An isoleucine, set in a loop between a helix and a strand, was the most distinctive residue of the site on the target, the eukaryotic small ribosomal subunit protein uS10. The binder was a 126-residue nanobody, numbered sequentially rather than by an antibody scheme. All structures and outcomes here were model predictions, not experimental results.

Target sequence: MDAKDGKEELQSAQVHRIRITLTSKNVRSLEKVCADLIKGAKDKNLPVKGPVRMPTKVLSLTTRKTPCGEGSKTWDRYRLRLHKRLIDLQSPAETVKQITSISIEPEVEVEVTVAK

Starting binder sequence: QVQLQESGGGLVQAGGSLRLSCAASGRVSGIYTAGWYRQAPGKEREFVATIDLFGITNYADSVKGRFTISRDNAKNTVYLQMNSLKPEDTAVYYCAAFIETDSDDPDIEREVRLYWGQGTQVTVSS

Predicted starting complex, target first:
């Protein structure tokens, strides 16, 4: 009788809270990625919650207009609206590999955290 | 801080070849799916190629048979071999990757984020 088999099975079956945080200035692209993630999770029968809409952040950004010689004289100021969504999953940690196989929308930033 | 740095871009004649490299630096625990995207002036950034953790690749139709994506996990580097280059391949090429990093939060087991490089210019003259 080998006690190591039971230990290995418990470790391989461990379920984690996985949080996907999506941020974009383009709300249409953001909603598309969220919909694709939710569909993917439901197709795999994973418990999923969200997307939860977080408050829109408005950022002011200042950059240099001219990199050659005159940079300190002129600056561009931008106002960005950042839309943020959270999706929560309960699944094994290796699911992160499948999440990262989704199609990347250029304007959508993705962060995946796996809780202990 | 984690950074992606592209290299290998430049000017090349039509029909020529270039090899782009994308190296991840910083506290990198692993690289998952990675890829190359490009943006020509006045156009949207478009997909070129991806490679996942297992080596499975996907290519845009416009580059199939000419471009090859590969990875070296020991060096945390992703490559794009571009052969039979055409003037329409002229663009800024961006590397993107899902990168696992160490977390200072004792409650977090794993953290993976999508990173983008700064881009490298490829110019194909006719």
């Amino acid at each position: 009788m080998d006690a190591k088999d039971g230990k290995e099975e418990l470790q391989s079956a461990q379920v984690h809270r996985i949080r996907i945080t999506l941020t974009s200035k383009n709300v249409r692209s953001l909603e598309k990625v969220c919909a694709d993630l939710i569909k993917g999770a439901k197709d795999k029968n994973l418990p999923v919650k969200g997307p939860v809409r977080m408050p829109t952040k408005v950022l002011s950004l200042t950059t240099r207009k001219t990199p050659c010689g005159e940079g300190s004289k002129t600056w561009d100021r931008y106002r960005l609206r950042l839309h943020k969504r959270l999706i929560d999953l309960q699944s094994p940690a290796e699911t992160v590999k499948q999440i990262t196989s989704i199609s990347i929308e250029p304007e959508v930033e993705v962060e995946v955290t796996v809780a202990k | 801080q984690v950074q992606l740095q592209e290299s290998g871009g430049g000017l090349v004649q039509a029909g020529g070849s270039l090899r782009l490299s994308c190296a991840a630096s910083g506290r990198v625990s692993g690289i998952y799916t990675a890829g190359w995207y490009r943006q020509a002036p006045g156009k949207e950034r478009e997909f070129v190629a991806t490679i996942d953790l297992f080596g499975i690749t996907n290519y845009a139709d416009s580059v199939k048979g000419r471009f090859t994506i590969s990875r070296d996990n020991a060096k945390n580097t992703v490559y794009l071999q571009m052969n039979s280059l055409k003037p329409e391949d002229t663009a800024v090429y961006y590397c993107a990757a899902f990168i696992e990093t160490d977390s200072d939060d004792p409650d977090i087991e794993r953290e993976v984020r999508l990173y983008w490089g700064q881009g490298t210019q490829v110019t194909v003259s006719s």

In the starting design, that isoleucine, target I104, was surrounded by binder Y37, F98, L114 and W116. The binder's CDR3 ran along the target strand, forming backbone hydrogen bonds with target V110, V112, V114 and K116, while CDR1 and CDR2 met the helix around target K97 and T100.

## Mutant 1: F54D/F98Y

Versus the starting design, F54D/F98Y was predicted to be the stronger binder. In CDR2, F54 had only grazed target K97, and D54 made no steady contact. In CDR3, Y98 kept the packing on target I104 and V110 but lost T100. These contacts did not explain the gain. Both substitutions were carried forward in the running best.

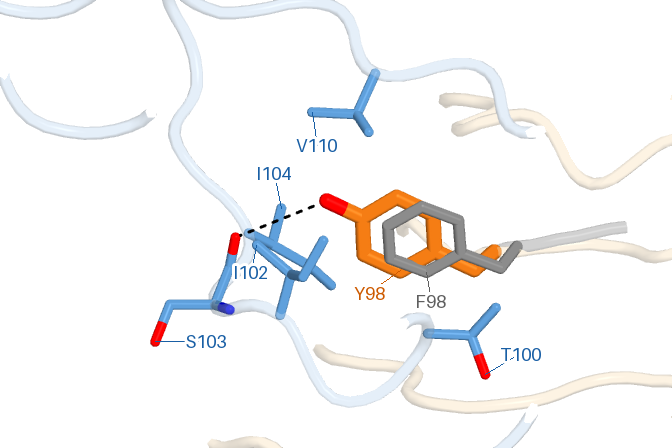
Binder F98Y beside target T100, I104 and V110, with the old side chain gray, the new one orange and target residues blue. Each close-up shows one of several predicted models, with close polar atoms joined by dashes; the description keeps to bonds found in a majority of the models.

## Mutant 2: I108E/E109H

The binder bearing I108E/E109H was modelled as sticking far worse than the running best. In CDR3, I108 had rested on target T113, while E109 had hydrogen-bonded to target H16 and the V114 backbone and packed against K116. The mutant could not be placed reliably, and either substitution may have been responsible.

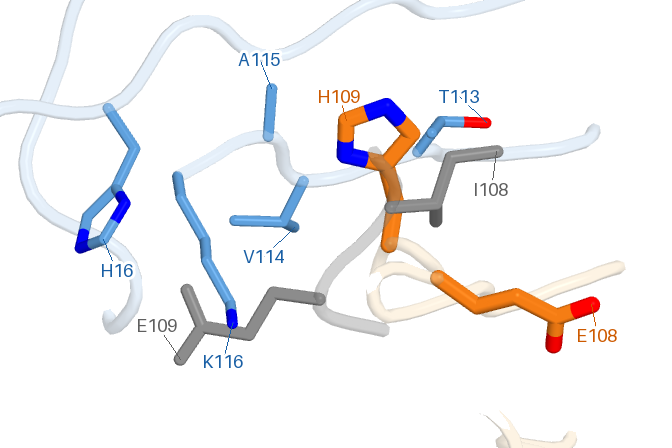
Binder I108E/E109H near target H16, T113, V114 and K116.

## Mutant 3: Y32R/I108A

The prediction for Y32R/I108A was strongly affinity-reducing. Y32 in CDR1 had lain against target K97 and T100, and no dependable binding position emerged for the mutant. Arginine may have been repelled by the target lysine, while alanine at binder position 108 offered less surface to target T113.

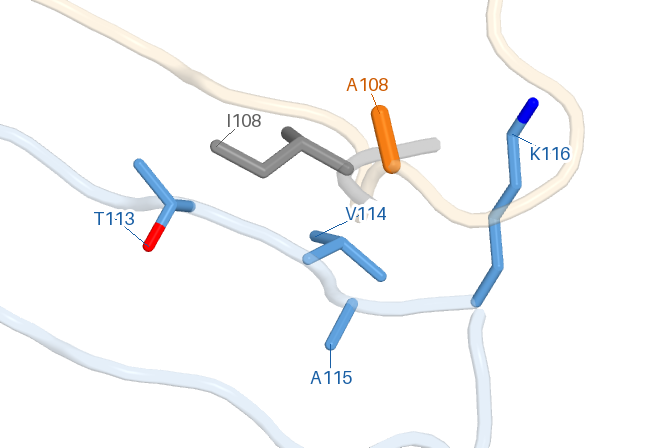
Binder I108A, overlaid on the earlier design's pose, near target T113 and V114.

## Mutant 4: Y32N/E109H

For Y32N/E109H, the model expected binding to fall sharply. The mutant gave up both the ring that met the target helix and the carboxylate that reached target H16. Its placement was uncertain, and the two effects could not be separated.

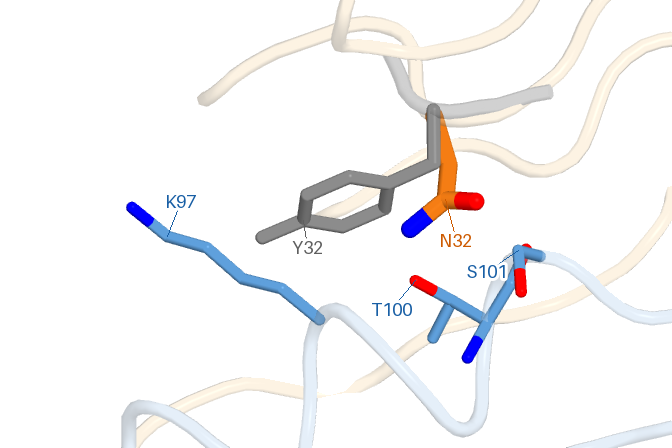
Binder Y32N, superimposed on the earlier design's pose, beside target K97, T100 and S101.

## Mutant 5: Y32Q/D107Y

Y32Q/D107Y was expected to lower affinity greatly. The model found no convincing arrangement for the complex. D107 in CDR3 had bonded to target K116 only through its backbone, so losing the binder's Y32 ring was a plausible cause, although a bulky tyrosine could also have disturbed CDR3.

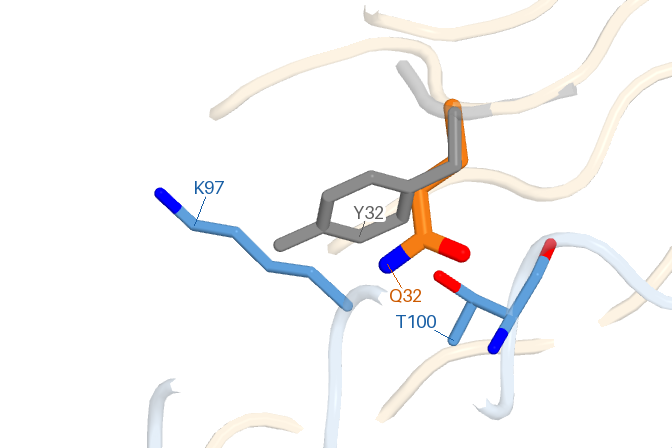
Binder Y32Q, laid onto the earlier design's pose, beside target K97 and T100.

## Mutant 6: E109R/L114F

Versus the running best, E109R/L114F was the weaker binder in the prediction. Binder R109 kept the backbone bond to target V114 and lay against H16, V114 and K116, but lost the hydrogen bond to H16. Its positive charge may have been unwelcome beside that lysine. Further along CDR3, F114 retained the leucine's contacts with target I104 and V110, yet binder A96 and W116 came away from I104, possibly through crowding.

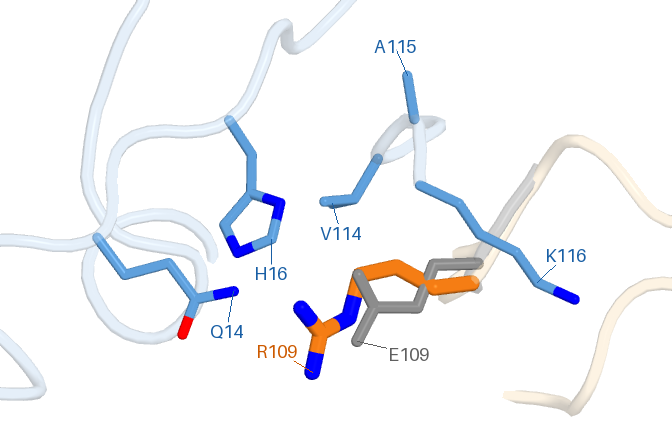
Binder E109R among target H16, V114 and K116.

## Mutant 7: E109Q/V112Y

The binder bearing E109Q/V112Y was predicted to hold the target less well than the running best. Binder Q109 lost the hydrogen bond to target H16. Binder Y112, in CDR3, added packing on target V96 and V112, and both positions kept their backbone bonds. The lost charge or a poor fit of the larger ring may have outweighed the added contact.

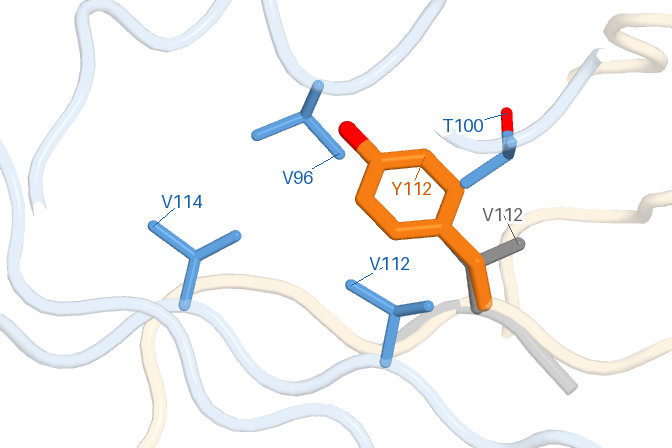
Binder V112Y near target V96, T100 and V112.

## Mutant 8: R110K/R113S

R110K/R113S was computed to be roughly affinity-neutral. In CDR3, K110 reproduced the arginine's packing and backbone bond with target V114. Binder S113 only brushed target V110 and E111, where R113 had leaned on the glutamate, and binder T33 gained contact with target S101. Neither substitution was retained.

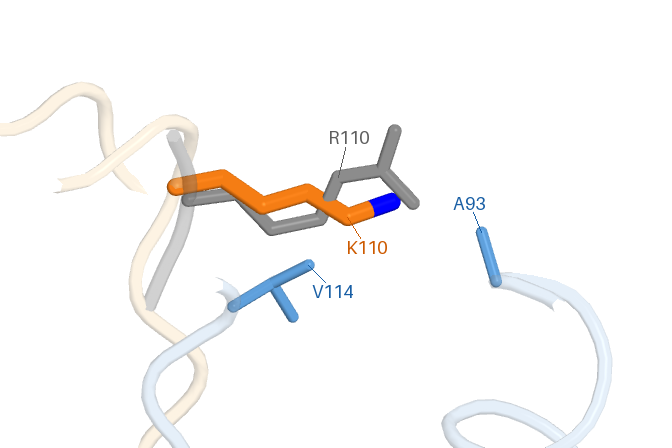
Binder R110K beside target A93 and V114.

## Mutant 9: P106A/L114E

For P106A/L114E, the model expected a steep fall in binding. P106 in CDR3 had hardly reached target K116, whereas binder L114 had sat against target I104. The mutant's position was unresolved, but a charge introduced into that hydrophobic cluster seemed the likelier cause.

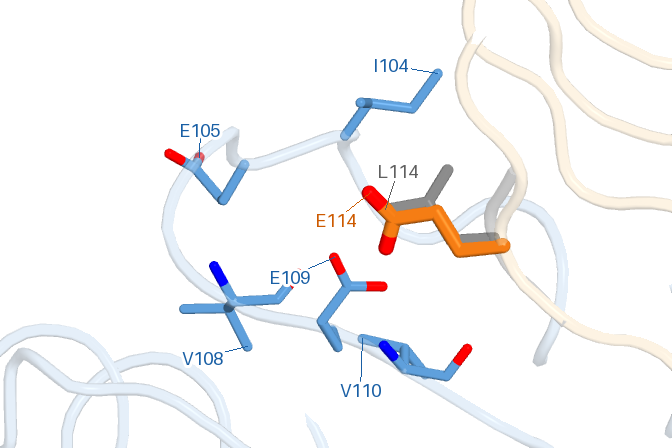
Binder L114E, overlaid on the earlier design's pose, near target I104, E105 and V110.

## Mutant 10: E109V/L114F

E109V/L114F was expected to leave affinity about intact. Binder V109 lost the bond to target H16 but kept its backbone pairing and packed against target V114 and K116. Binder F114 again preserved the leucine's contacts, while binder A96 lost target I104. Because mutant 6 shared L114F, valine appeared to suit position 109 better than arginine, and the H16 bond appeared dispensable. The running best was unchanged.

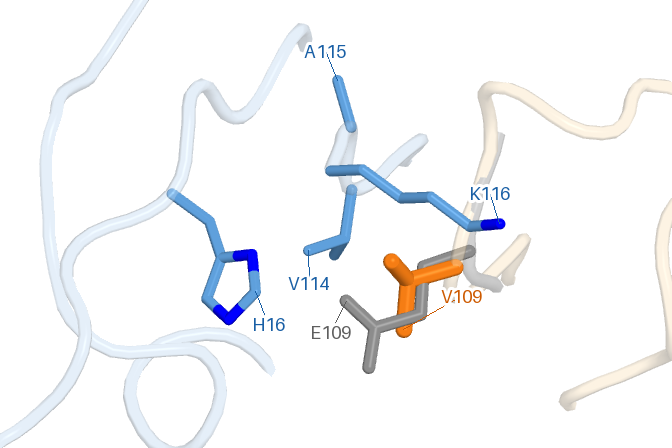
Binder E109V among target H16, V114 and K116.

## Mutant 11: P106D/E111I

Versus the running best, P106D/E111I was predicted to be a far stronger binder. Binder E111, in CDR3, had touched target T113 but lain close to the like charge of target E111. The isoleucine instead packed against that glutamate, presumably relieving repulsion between the paired strands. Binder D106 also formed a backbone hydrogen bond to target K116, so either substitution could have contributed. Both were carried forward.

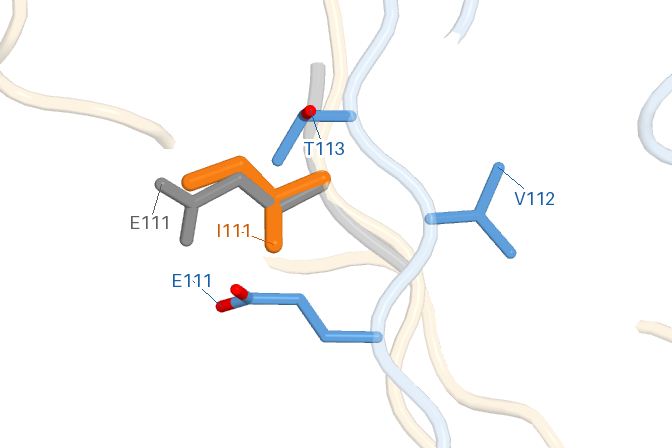
Binder E111I opposite target E111, V112 and T113.

## Mutant 12: L53I/R113F

The binder bearing L53I/R113F was modelled as binding far worse than the new running best. I53 in CDR2 still met target K97. Binder F113 lay against target E111 but could not replace the arginine's salt bridge, and binder Y32 and I111 lost contact with target V96 and E111, respectively. Serine had been tolerated at binder position 113 in mutant 8, whose parent lacked the bridge, so the penalty may have reflected the new background, the ring's bulk or L53I.

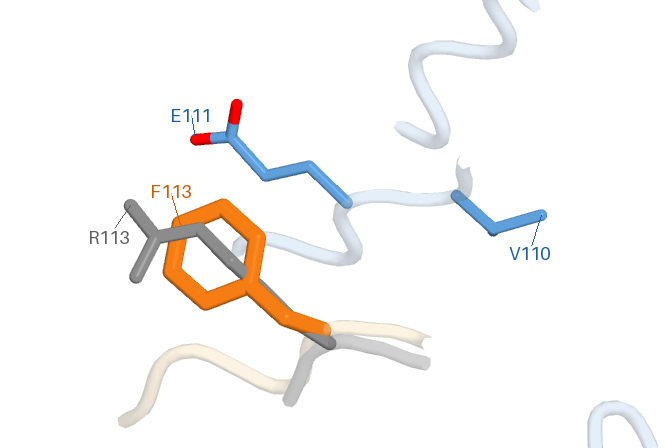
Binder R113F beside target V110 and E111.

## Mutant 13: R110Y/V112L

The prediction for R110Y/V112L was approximately affinity-neutral. Binder Y110 engaged target V114 as arginine had. Binder L112 shifted its packing from target V96 to T100 and V112, and binder Y32 also lost V96. The backbone bonds survived at both substituted positions, which may explain the tolerance. The running best stayed in place.

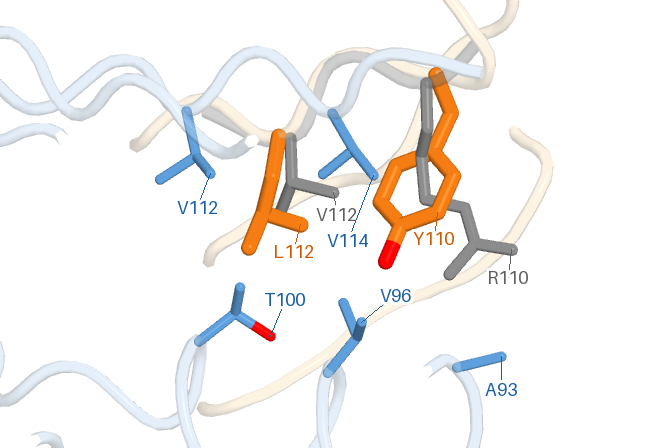
Binder R110Y/V112L near target V96, T100, V112 and V114.

## Mutant 14: Y32F/D105P

For Y32F/D105P, the model expected binding to drop substantially. Binder Y32 had covered target V96, K97 and T100, but F32 only skimmed T100. Position 105 in CDR3 made no steady contact before or after. Nearby, binder D106 and D107 lost their bonds to target K116 and binder I108 left target T113, although binder E109 and R110 picked up T113 and K116, respectively. Proline may have reshaped the loop, and the missing hydroxyl may also have mattered.

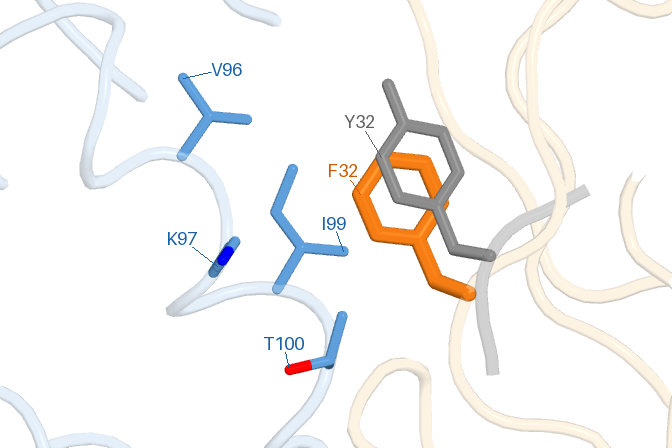
Binder Y32F beside target V96, K97 and T100.

## Mutant 15: Y98F

Y98F was expected to raise affinity. Binder F98 kept the tyrosine's contacts with target T100, I104 and V110 and added S103. Binder T33 gained hydrogen bonds to target T100 and S101, and binder D54 reached target K97. Removing the hydroxyl probably let the ring settle better into this largely nonpolar patch. The reversion was kept, and it suggested that F54D had supplied the gain in mutant 1, although the backgrounds differed.

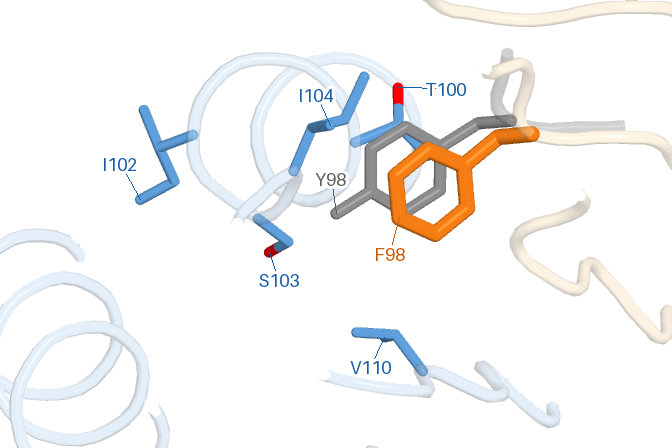
Binder Y98F among target T100, S103, I104 and V110.

## The final design and the target's preferences

Mutant 15 was the best design overall. It differed from the start by F54D/P106D/E111I and was predicted to bind far better, with a confidently modelled interface.

Final binder sequence: QVQLQESGGGLVQAGGSLRLSCAASGRVSGIYTAGWYRQAPGKEREFVATIDLDGITNYADSVKGRFTISRDNAKNTVYLQMNSLKPEDTAVYYCAAFIETDSDDDDIERIVRLYWGQGTQVTVSS

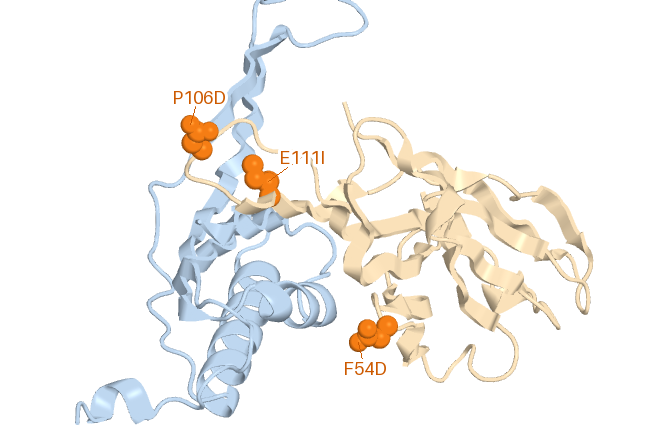
The final complex, with the target pale blue, the binder pale orange and the F54D/P106D/E111I side chains as orange spheres.

The predictions favored a CDR3 paired backbone to backbone with the target strand, together with a hydrophobic cluster of binder Y37, F98, L114 and W116 around target I104. Phenylalanine outperformed tyrosine at position 98, the only substitution tested alone. The target helix was met by binder Y32, a hydrogen-bonding T33, L53 and an acidic D54, which formed a salt bridge with target K97. Opposite target E111, the preferred arrangement was a nonpolar residue at binder position 111 and arginine at 113, while binder D106 and D107 held target K116 through their backbones. Binder position 110 accepted lysine or tyrosine, 109 accepted valine, and 112 accepted leucine.

Judging from paired substitutions, the predictions argued against replacing binder Y32 or I108, and against glutamate at binder position 111 or 114, arginine or histidine at 109, aromatic rings at 112 or 113, and proline at 105.